# Reading the interface between a minibinder and an ASCH domain protein

The target, an ASCH domain-containing protein from Nesterenkonia: MSDEIDSLPPLILGDAELQDQLVAAVLSGAKTATSSLHRSYVADDQPLPQPGRQRLLARDGSVAGVVEITDVQIMPISEITDEIAHAEGEGFVDVAAWRRAHEQFWGQVGESAGGSLPEDELIVVERLRLLPPAQTA

The starting design, a 92-residue minibinder: EERTFTTPDGDRVTVSQVGSKLRITVDSPSRGIASVEVDLEDDDVEVIIEQPAGDNNLVAIEIYNKNRGRKRRLFVERDDDGDFTVYFNQHF

This is the structural model for those sequences.
């Protein structure tokens, strides 16, 4: 593991058992998008994500791989598409499945009060790809 | 409540809670001891300390308000300059 990788910002997907699942999806190439709540960046006075490399963390905190964030879009939850739902790599057949899972997750981790989000809730959608691990040797 | 653990790099991390505030102390054999205080702005929380990240003093802290069922997960990292940065986990 190189010092350059250790300097990259961490990417932490999901929580507990879900983290294992989402990390596996990125490593397999199935997950090429991740979603977060815009309000949380504002509430916590955190910068919005930007394109660039990040170190993908496994549940135990080890580096599972390096990803490149290739695009960042902000849109109302009502504008999430089936294509984005599919890119999440979790087998969501449509936006309805995507919404149920995401609303549940955000409620569980305390980023929302739980339950359905308003139709104008802003979602930050990041596109990503796994970089080959041989590149770090 | 107070919890102490050791990172893979050998740093000792102590997380303690008084009311709405967390105090995170990182005692690094090579970098010395430093502390940061994070105000959760929520008096009725239980802190559940996860195993630290495998590098760079990244500490994962799960904050749970039992009465409201609210859970937040935050990460505290000590950078190369010795300054603390706090990240919030919300990515699906």
């Amino acid at each position: 593991m190189s010092d350059e990788i250790d300097s990259l910002p961490p990417l932490i997907l999901g929580d507990a058992e879900l983290q294992d699942q989402l990390v596996a999806a990125v490593l397999s190439g199935a997950k090429t998008a991740t979603s977060s709540l815009h309000r949380s960046y504002v509430a916590d006075d955190q910068p919005l994500p930007q394109p660039g490399r990040q170190r993908l963390l496994a549940r135990d905190g080890s580096v599972a791989g390096v990803v490149e964030i290739t695009d960042v879009q902000i849109m109302p939850i009502s504008e999430i598409t089936d294509e984005i739902a599919h890119a999440e790599g979790e087998g969501f057949v449509d936006v309805a499945a995507w919404r149920r899972a995401h609303e549940q997750f955000w409620g569980q981790v305390g980023e929302s009060a739980g339950g359905s989000l308003p139709e104008d809730e802003l979602i930050v959608v990041e596109r990503l790809r796994l970089l080959p691990p041989a590149q770090t040797a | 409540e107070e919890r102490t653990f050791t990172t893979p790099d050998g740093d000792r991390v102590t997380v303690s809670q008084v009311g709405s505030k967390l105090r995170i102390t990182v005692d690094s054999p090579s970098r010395g001891i430093a502390s940061v205080e994070v105000d959760l702005e929520d008096d009725d929380v239980e802190v559940i300390i996860e195993q630290p990240a495998g590098d760079n003093n990244l500490v994962a802290i799960e904050i749970y308000n039992k009465n409201r069922g609210r859970k937040r997960r935050l990460f505290v990292e000590r950078d190369d300059d010795g300054d603390f940065t706090v990240y919030f986990n919300q990515h699906f």

The binder's C-terminal tail lies in a site formed by the target's helices, strands and loops. There, binder His91 hydrogen bonds to the target's Glu126, and binder Phe92 rests among the target's Leu18, Leu22, Phe92, Ala101, His102 and Phe105. The two strands preceding the tail meet the target's Pro10, Ile12, Asp15, Asp44 and Arg55.

All structures and binding outcomes here are computational predictions, not measured results. Each design mutates the best design so far and is compared with it. Mutated residues always belong to the binder, and the partners they touch belong to the target.

## The strands and the loop facing the target's Gly61

The first design combines F75Y and F88R. Phe75 packs against the target's Ile12, and Phe88 against Asp44 and Gln46. The pair is favored by the calculation and is carried forward. Tyr75 keeps the Ile12 contact, while Arg88 forms salt bridges with Asp44 and Glu111. Binder Arg72 gives up its own bridge to Asp44 and settles against Val109. A positive charge plausibly suits this acidic patch better than a phenyl ring, although neither mutation is tested alone.

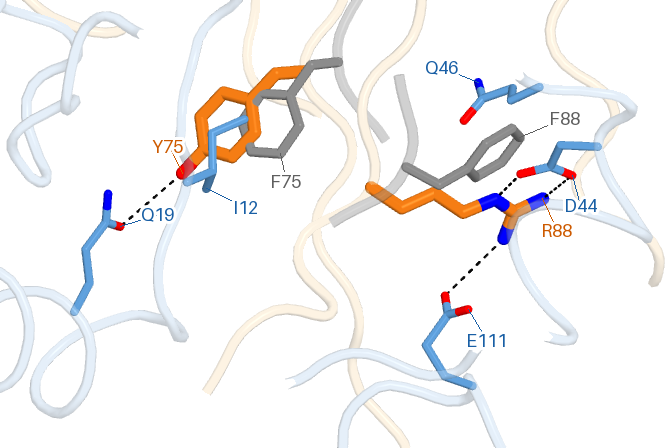
F88R and F75Y near the target's Ile12, Asp44, Gln46 and Glu111, with old side chains in gray, new ones in orange and target residues in blue. Here and below, any dashes link polar atoms that lie close in one sampled model; the text counts only contacts that most of the models share.

D55N changes a loop aspartate that only grazes the target's Gly61. The calculation favors it, and it joins the best design so far. Asn55 packs against Gly61 and hydrogen bonds to its backbone, and binder Pro52 comes to rest on the target's Asp60. An amide can donate a hydrogen bond where a carboxylate cannot, and shedding a negative charge near Asp60 may also help.

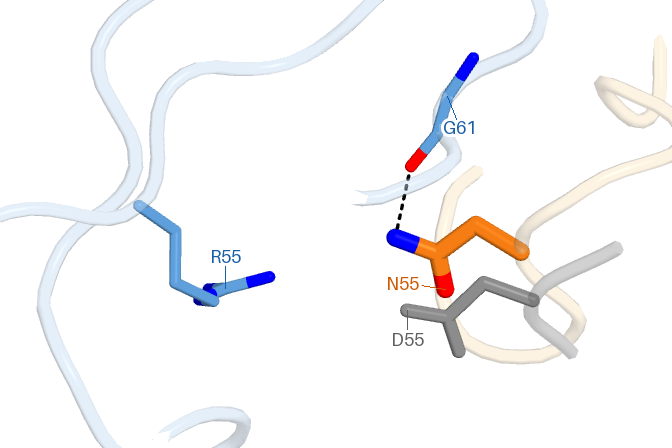
D55N with the target's Arg55 and Gly61.

## The C-terminal tail and its neighbors

H91K replaces a histidine that packs against the target's Leu11, Leu13 and Ser36, hydrogen bonds to Tyr41 and Glu126, and pairs its backbone with Gly14. The calculation finds little difference, so His91 stays. Lysine keeps the backbone bond and makes a salt bridge with Glu126, which may roughly repay the loss of the ring's other contacts.

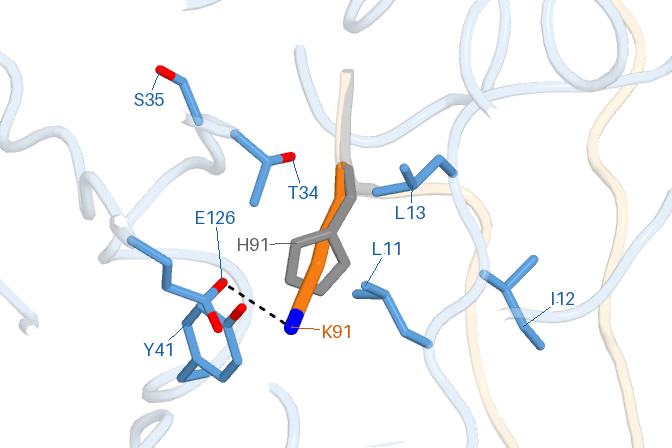
H91K among the target's Leu11, Leu13, Tyr41 and Glu126.

F92I alters the terminal residue, whose ring fills the largely hydrophobic pocket while its backbone bonds to the target's Lys31, Thr34 and Ser35. Predicted binding is about the same, and the mutation is not adopted. Ile92 retains those backbone bonds and still reaches Leu18, His102 and Phe105. The pocket apparently accepts a smaller aliphatic group in place of an aromatic one.

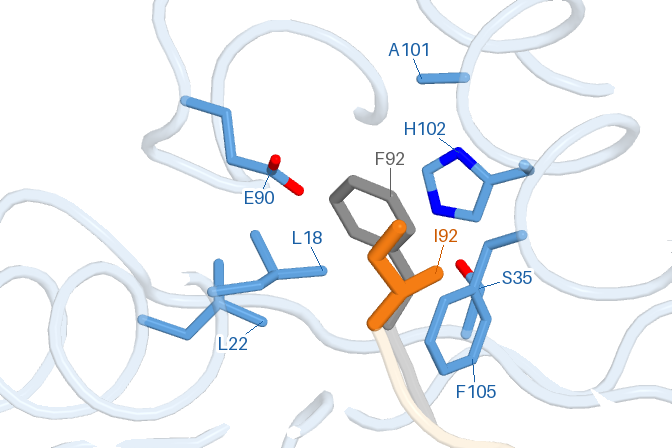
F92I with the target's Leu18, Leu22, His102 and Phe105.

The next design pairs N55D with Q90E. Asn55 holds the target's Gly61, while Gln90 hydrogen bonds to Tyr41, packs against Glu111 and bonds to Trp106 through its backbone. This combination is disfavored by the calculation. Asp55 finds a salt bridge with the target's Arg55, but the Gly61 contacts and binder Pro52's packing disappear. Glu90 trades Tyr41 and Glu111 for Ser36 and Ser40. Undoing the earlier gain at position 55 could explain the result, so the glutamate's share is uncertain.

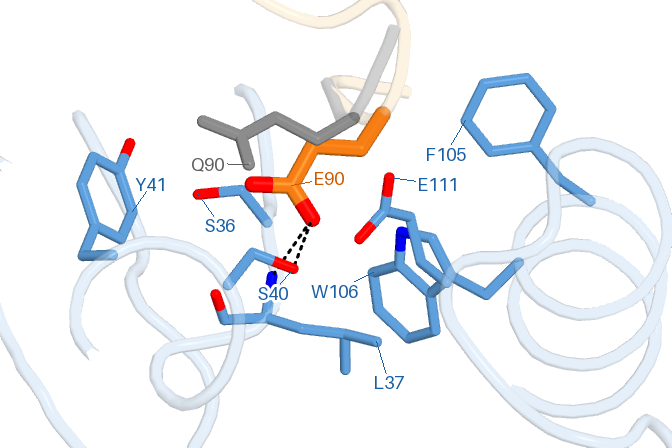
Q90E near the target's Ser36, Ser40, Tyr41, Trp106 and Glu111.

## Around the target's Asp15, Asp60 and Val109

G54Y and R73D arrive together. Gly54 shares a backbone hydrogen bond with the target's Asp60, and Arg73 lightly touches Asp15. The calculation disfavors the pair. Tyr54 leans on Gly61, but both the backbone bond and binder Pro52's contact with Asp60 are lost. Asp73 puts a negative charge beside Asp15. Crowding in the loop and charge repulsion are both plausible costs, and a new salt bridge from binder Arg72 to Glu111 does not offset them.

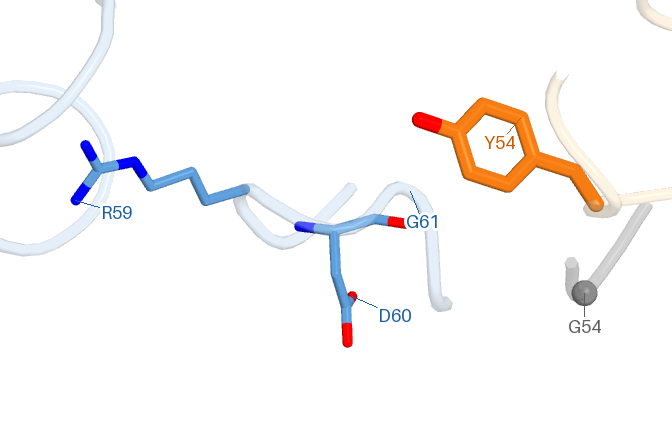
G54Y beside the target's Arg59, Asp60 and Gly61, with the old binder laid onto the new pose.

R72W and R73Y swap adjacent arginines for aromatic residues. Arg72 brushes the target's Val109 and Gly110, and Arg73 brushes Asp15. The design is strongly disfavored. The calculation cannot place this binder reliably, so there are no new contacts to interpret. Bulky rings may fit poorly, or the positive charges may matter more against this acidic target than their light contacts suggest.

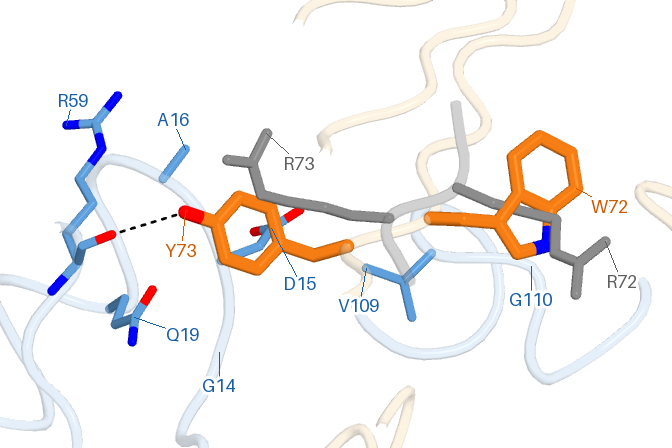
R72W and R73Y with the target's Asp15, Arg59, Val109 and Gly110.

Another design combines R70V, Q90V, H91K and F92I. Arg70 skims the target's stretch from Gly107 to Gly114. Gln90 and His91 both bond to Tyr41, and Phe92 occupies the pocket. The set is favored by the calculation, and all four mutations are kept. Val70 packs against Val109 and Gly110, and Val90 against Ser40 and Glu111. Lys91 bridges to Glu126, and Ile92 touches Leu22, His102 and Phe105. Since H91K and F92I each made little difference alone, the compact valines are likely contributors, though the mutations may also depend on one another.

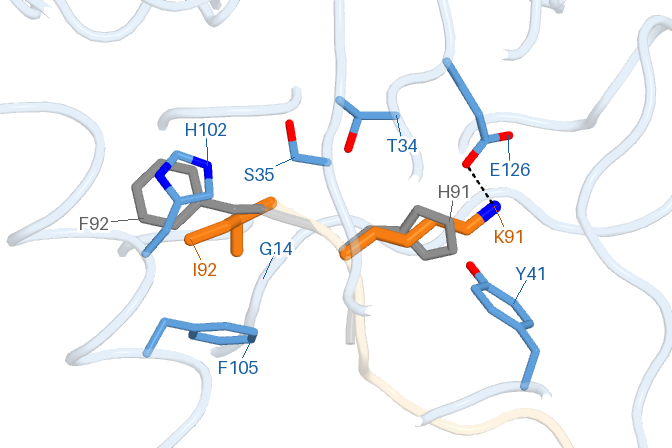
H91K and F92I with the target's Gly14, Ser35, His102, Phe105 and Glu126.

K71P changes a strand residue whose backbone now hydrogen bonds to that of the target's Gln108. The calculation disfavors it. Pro71 makes only glancing contact with Gln108, binder Val70 loses Gly110, and binder Glu41 ends up near the like-charged Asp44. Proline lacks a backbone NH and fits strands poorly, which probably disrupts the pairing.

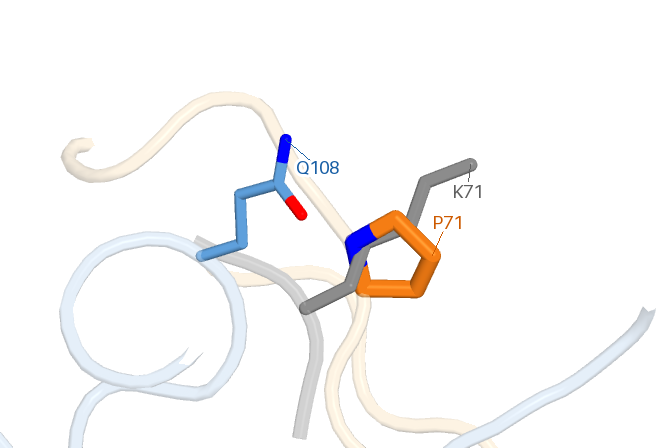
K71P beside the target's Gln108.

## Charged partners at the target's Asp44, Arg55 and Arg59

E77L and R88H change two charged residues. Glu77 forms a salt bridge with the target's Arg55, and Arg88 with Asp44 and Glu111. The result is strongly disfavored by the calculation. Leu77 packs against Pro10 and His88 hydrogen bonds to Asp44, but the salt bridges are gone, as is binder Gly54's bond to Asp60. Neutral contacts seem a poor substitute for these charge pairs, although the cost cannot be divided between the mutations.

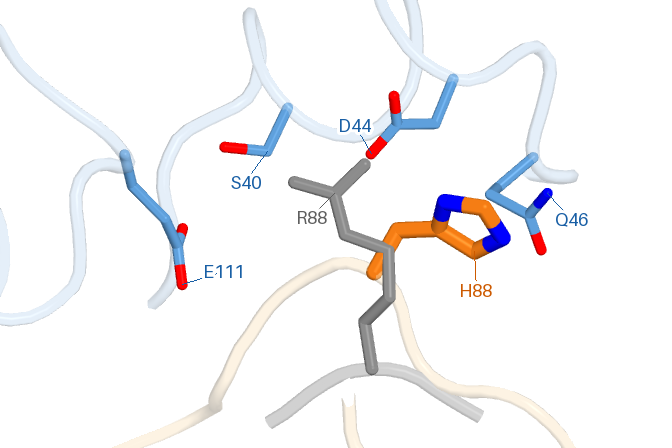
R88H with the target's Ser40, Asp44, Gln46 and Glu111.

A60R and F84L change strand residues that have no steady contact with the target. The calculation strongly favors this design, which becomes the best so far. Arg60 reaches the backbone of the target's Arg59 with a hydrogen bond, and binder Arg73 gains a salt bridge with Asp15. Leu84 still makes no lasting contact. The added reach and positive charge may help, but an effect of Leu84 on the binder's own packing cannot be excluded.

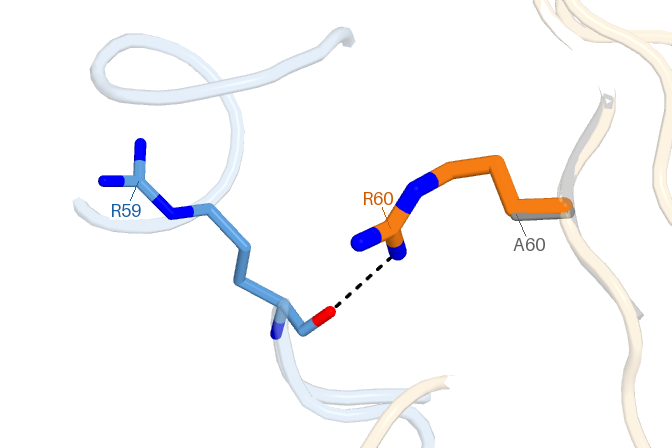
A60R with the target's Arg59.

## The loop at the target's Asp60 and the strand at Gln108

A53L enlarges a loop alanine that scarcely touches the target's Asp60. It is strongly disfavored. Leu53 packs against Asp60 and Gly61, but binder Pro52 and Asn55 lose their packing on those same residues. Binder Asp80 picks up a hydrogen bond to Ser7. The larger side chain appears to displace its neighbors from a close fit.

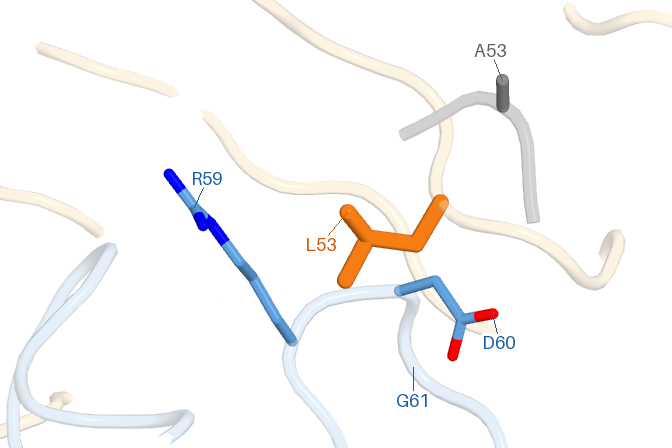
A53L near the target's Arg59, Asp60 and Gly61, with the old binder laid onto the new pose.

V70A, K71Y, R73E and R88M are made together. Val70 packs against the target's Val109 and Gly110, Lys71 pairs with the Gln108 backbone, Arg73 bridges to Asp15, and Arg88 bridges to Asp44 and Glu111. The calculation strongly disfavors the combination. Tyr71 preserves the backbone bond, but Ala70 makes only faint contact and Met88 merely packs against Asp44. Glu73 bridges to Arg59 while still lying against the acidic Asp15. Lost positive charge and thinner packing are likely causes, with no single mutation isolated.

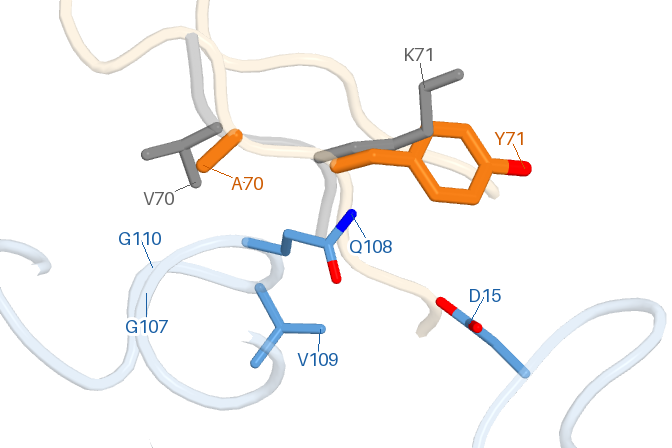
V70A and K71Y with the target's Gly107, Gln108, Val109 and Gly110.

P52V replaces the proline resting on the target's Asp60. This too is strongly disfavored. Val52 still packs against Asp60, and the only contact lost is between binder Val70 and Gly110. The contacts do not explain so large a drop. Proline's rigidity may help shape the loop.

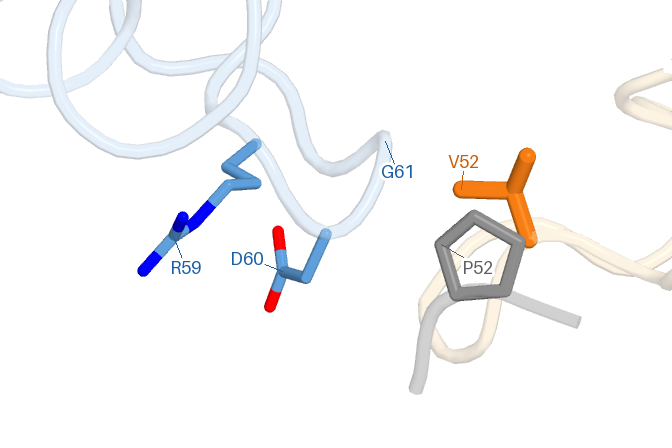
P52V with the target's Arg59, Asp60 and Gly61.

A53L is next combined with R73T. Ala53 lies lightly against the target's Asp60, and Arg73 holds its salt bridge with Asp15. The pair is disfavored by the calculation. Leu53 only skims the target's loop, and binder Pro52, Gly54 and Asn55 each lose a contact there. Thr73 hydrogen bonds to Asp15, while binder Lys71 takes over the salt bridge. Leucine again seems to unseat the loop, so threonine's own effect is unclear.

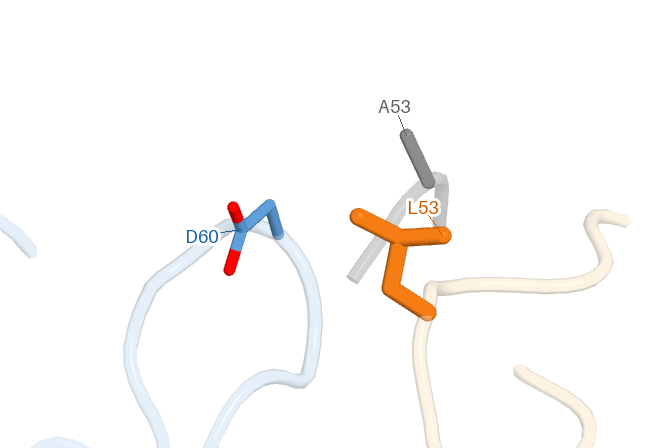
A53L beside the target's Asp60.

G54A adds a methyl group to the glycine whose backbone bonds to the target's Asp60. The calculation strongly disfavors it. Ala54 keeps that bond and adds packing against Asp60 and Ser62, so the contacts offer no explanation. Tyrosine here was also part of a disfavored design, which suggests the loop may need a backbone shape that glycine adopts most easily.

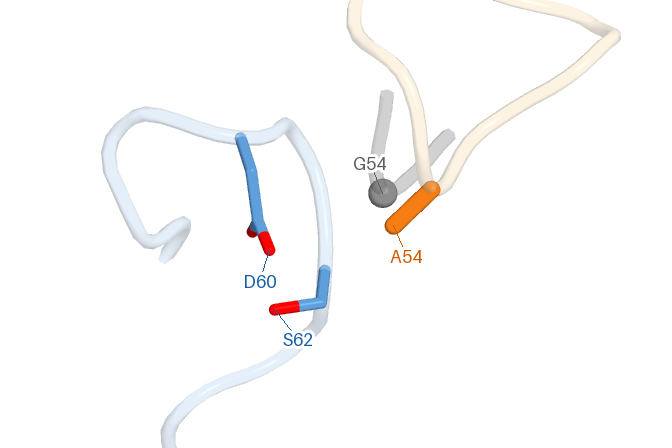
G54A with the target's Asp60 and Ser62.

## What the target asks of a binder

The best design overall is the one that introduced A60R and F84L: EERTFTTPDGDRVTVSQVGSKLRITVDSPSRGIASVEVDLEDDDVEVIIEQPAGNNNLVRIEIYNKNRGVKRRLYVERDDDGDLTVYRNVKI

It also carries D55N, R70V, F75Y, F88R, Q90V, H91K and F92I. The calculation strongly favors it over the start and models its interface with confidence.

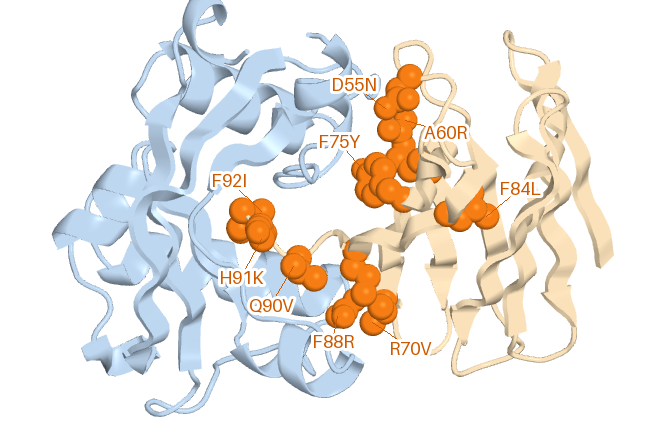
The whole final complex, with the target in pale blue, the binder in pale orange and side chains that differ from the start as orange spheres.

The predictions favor a binder tail held by backbone bonds to the target's Gly14, Thr34, Ser35 and Trp106. Position 92 takes a hydrophobic side chain, either phenylalanine or isoleucine, and position 91 takes histidine or lysine to meet Glu126.

Along the strands, the favored designs match charges: binder Arg88 with the target's Asp44 and Glu111, Arg73 with Asp15, and Glu77 with Arg55. Binder Arg60 reaches the target's Arg59 backbone. Compact valines at 70 and 90 and tyrosines at 75 and 87 supply packing, though none was tested alone.

In the loop facing the target's Asp60 and Gly61, the predictions favor binder Pro52, a small Ala53, Gly54 and a neutral, hydrogen-bond-donating Asn55. They argue against extra bulk at 53 or 54, proline at 71, paired aromatics at 72 and 73, and designs that put an acid at 73 or remove the charge at 88. An added contact is no guarantee of better predicted binding, especially when it disturbs the backbone or the contacts around it.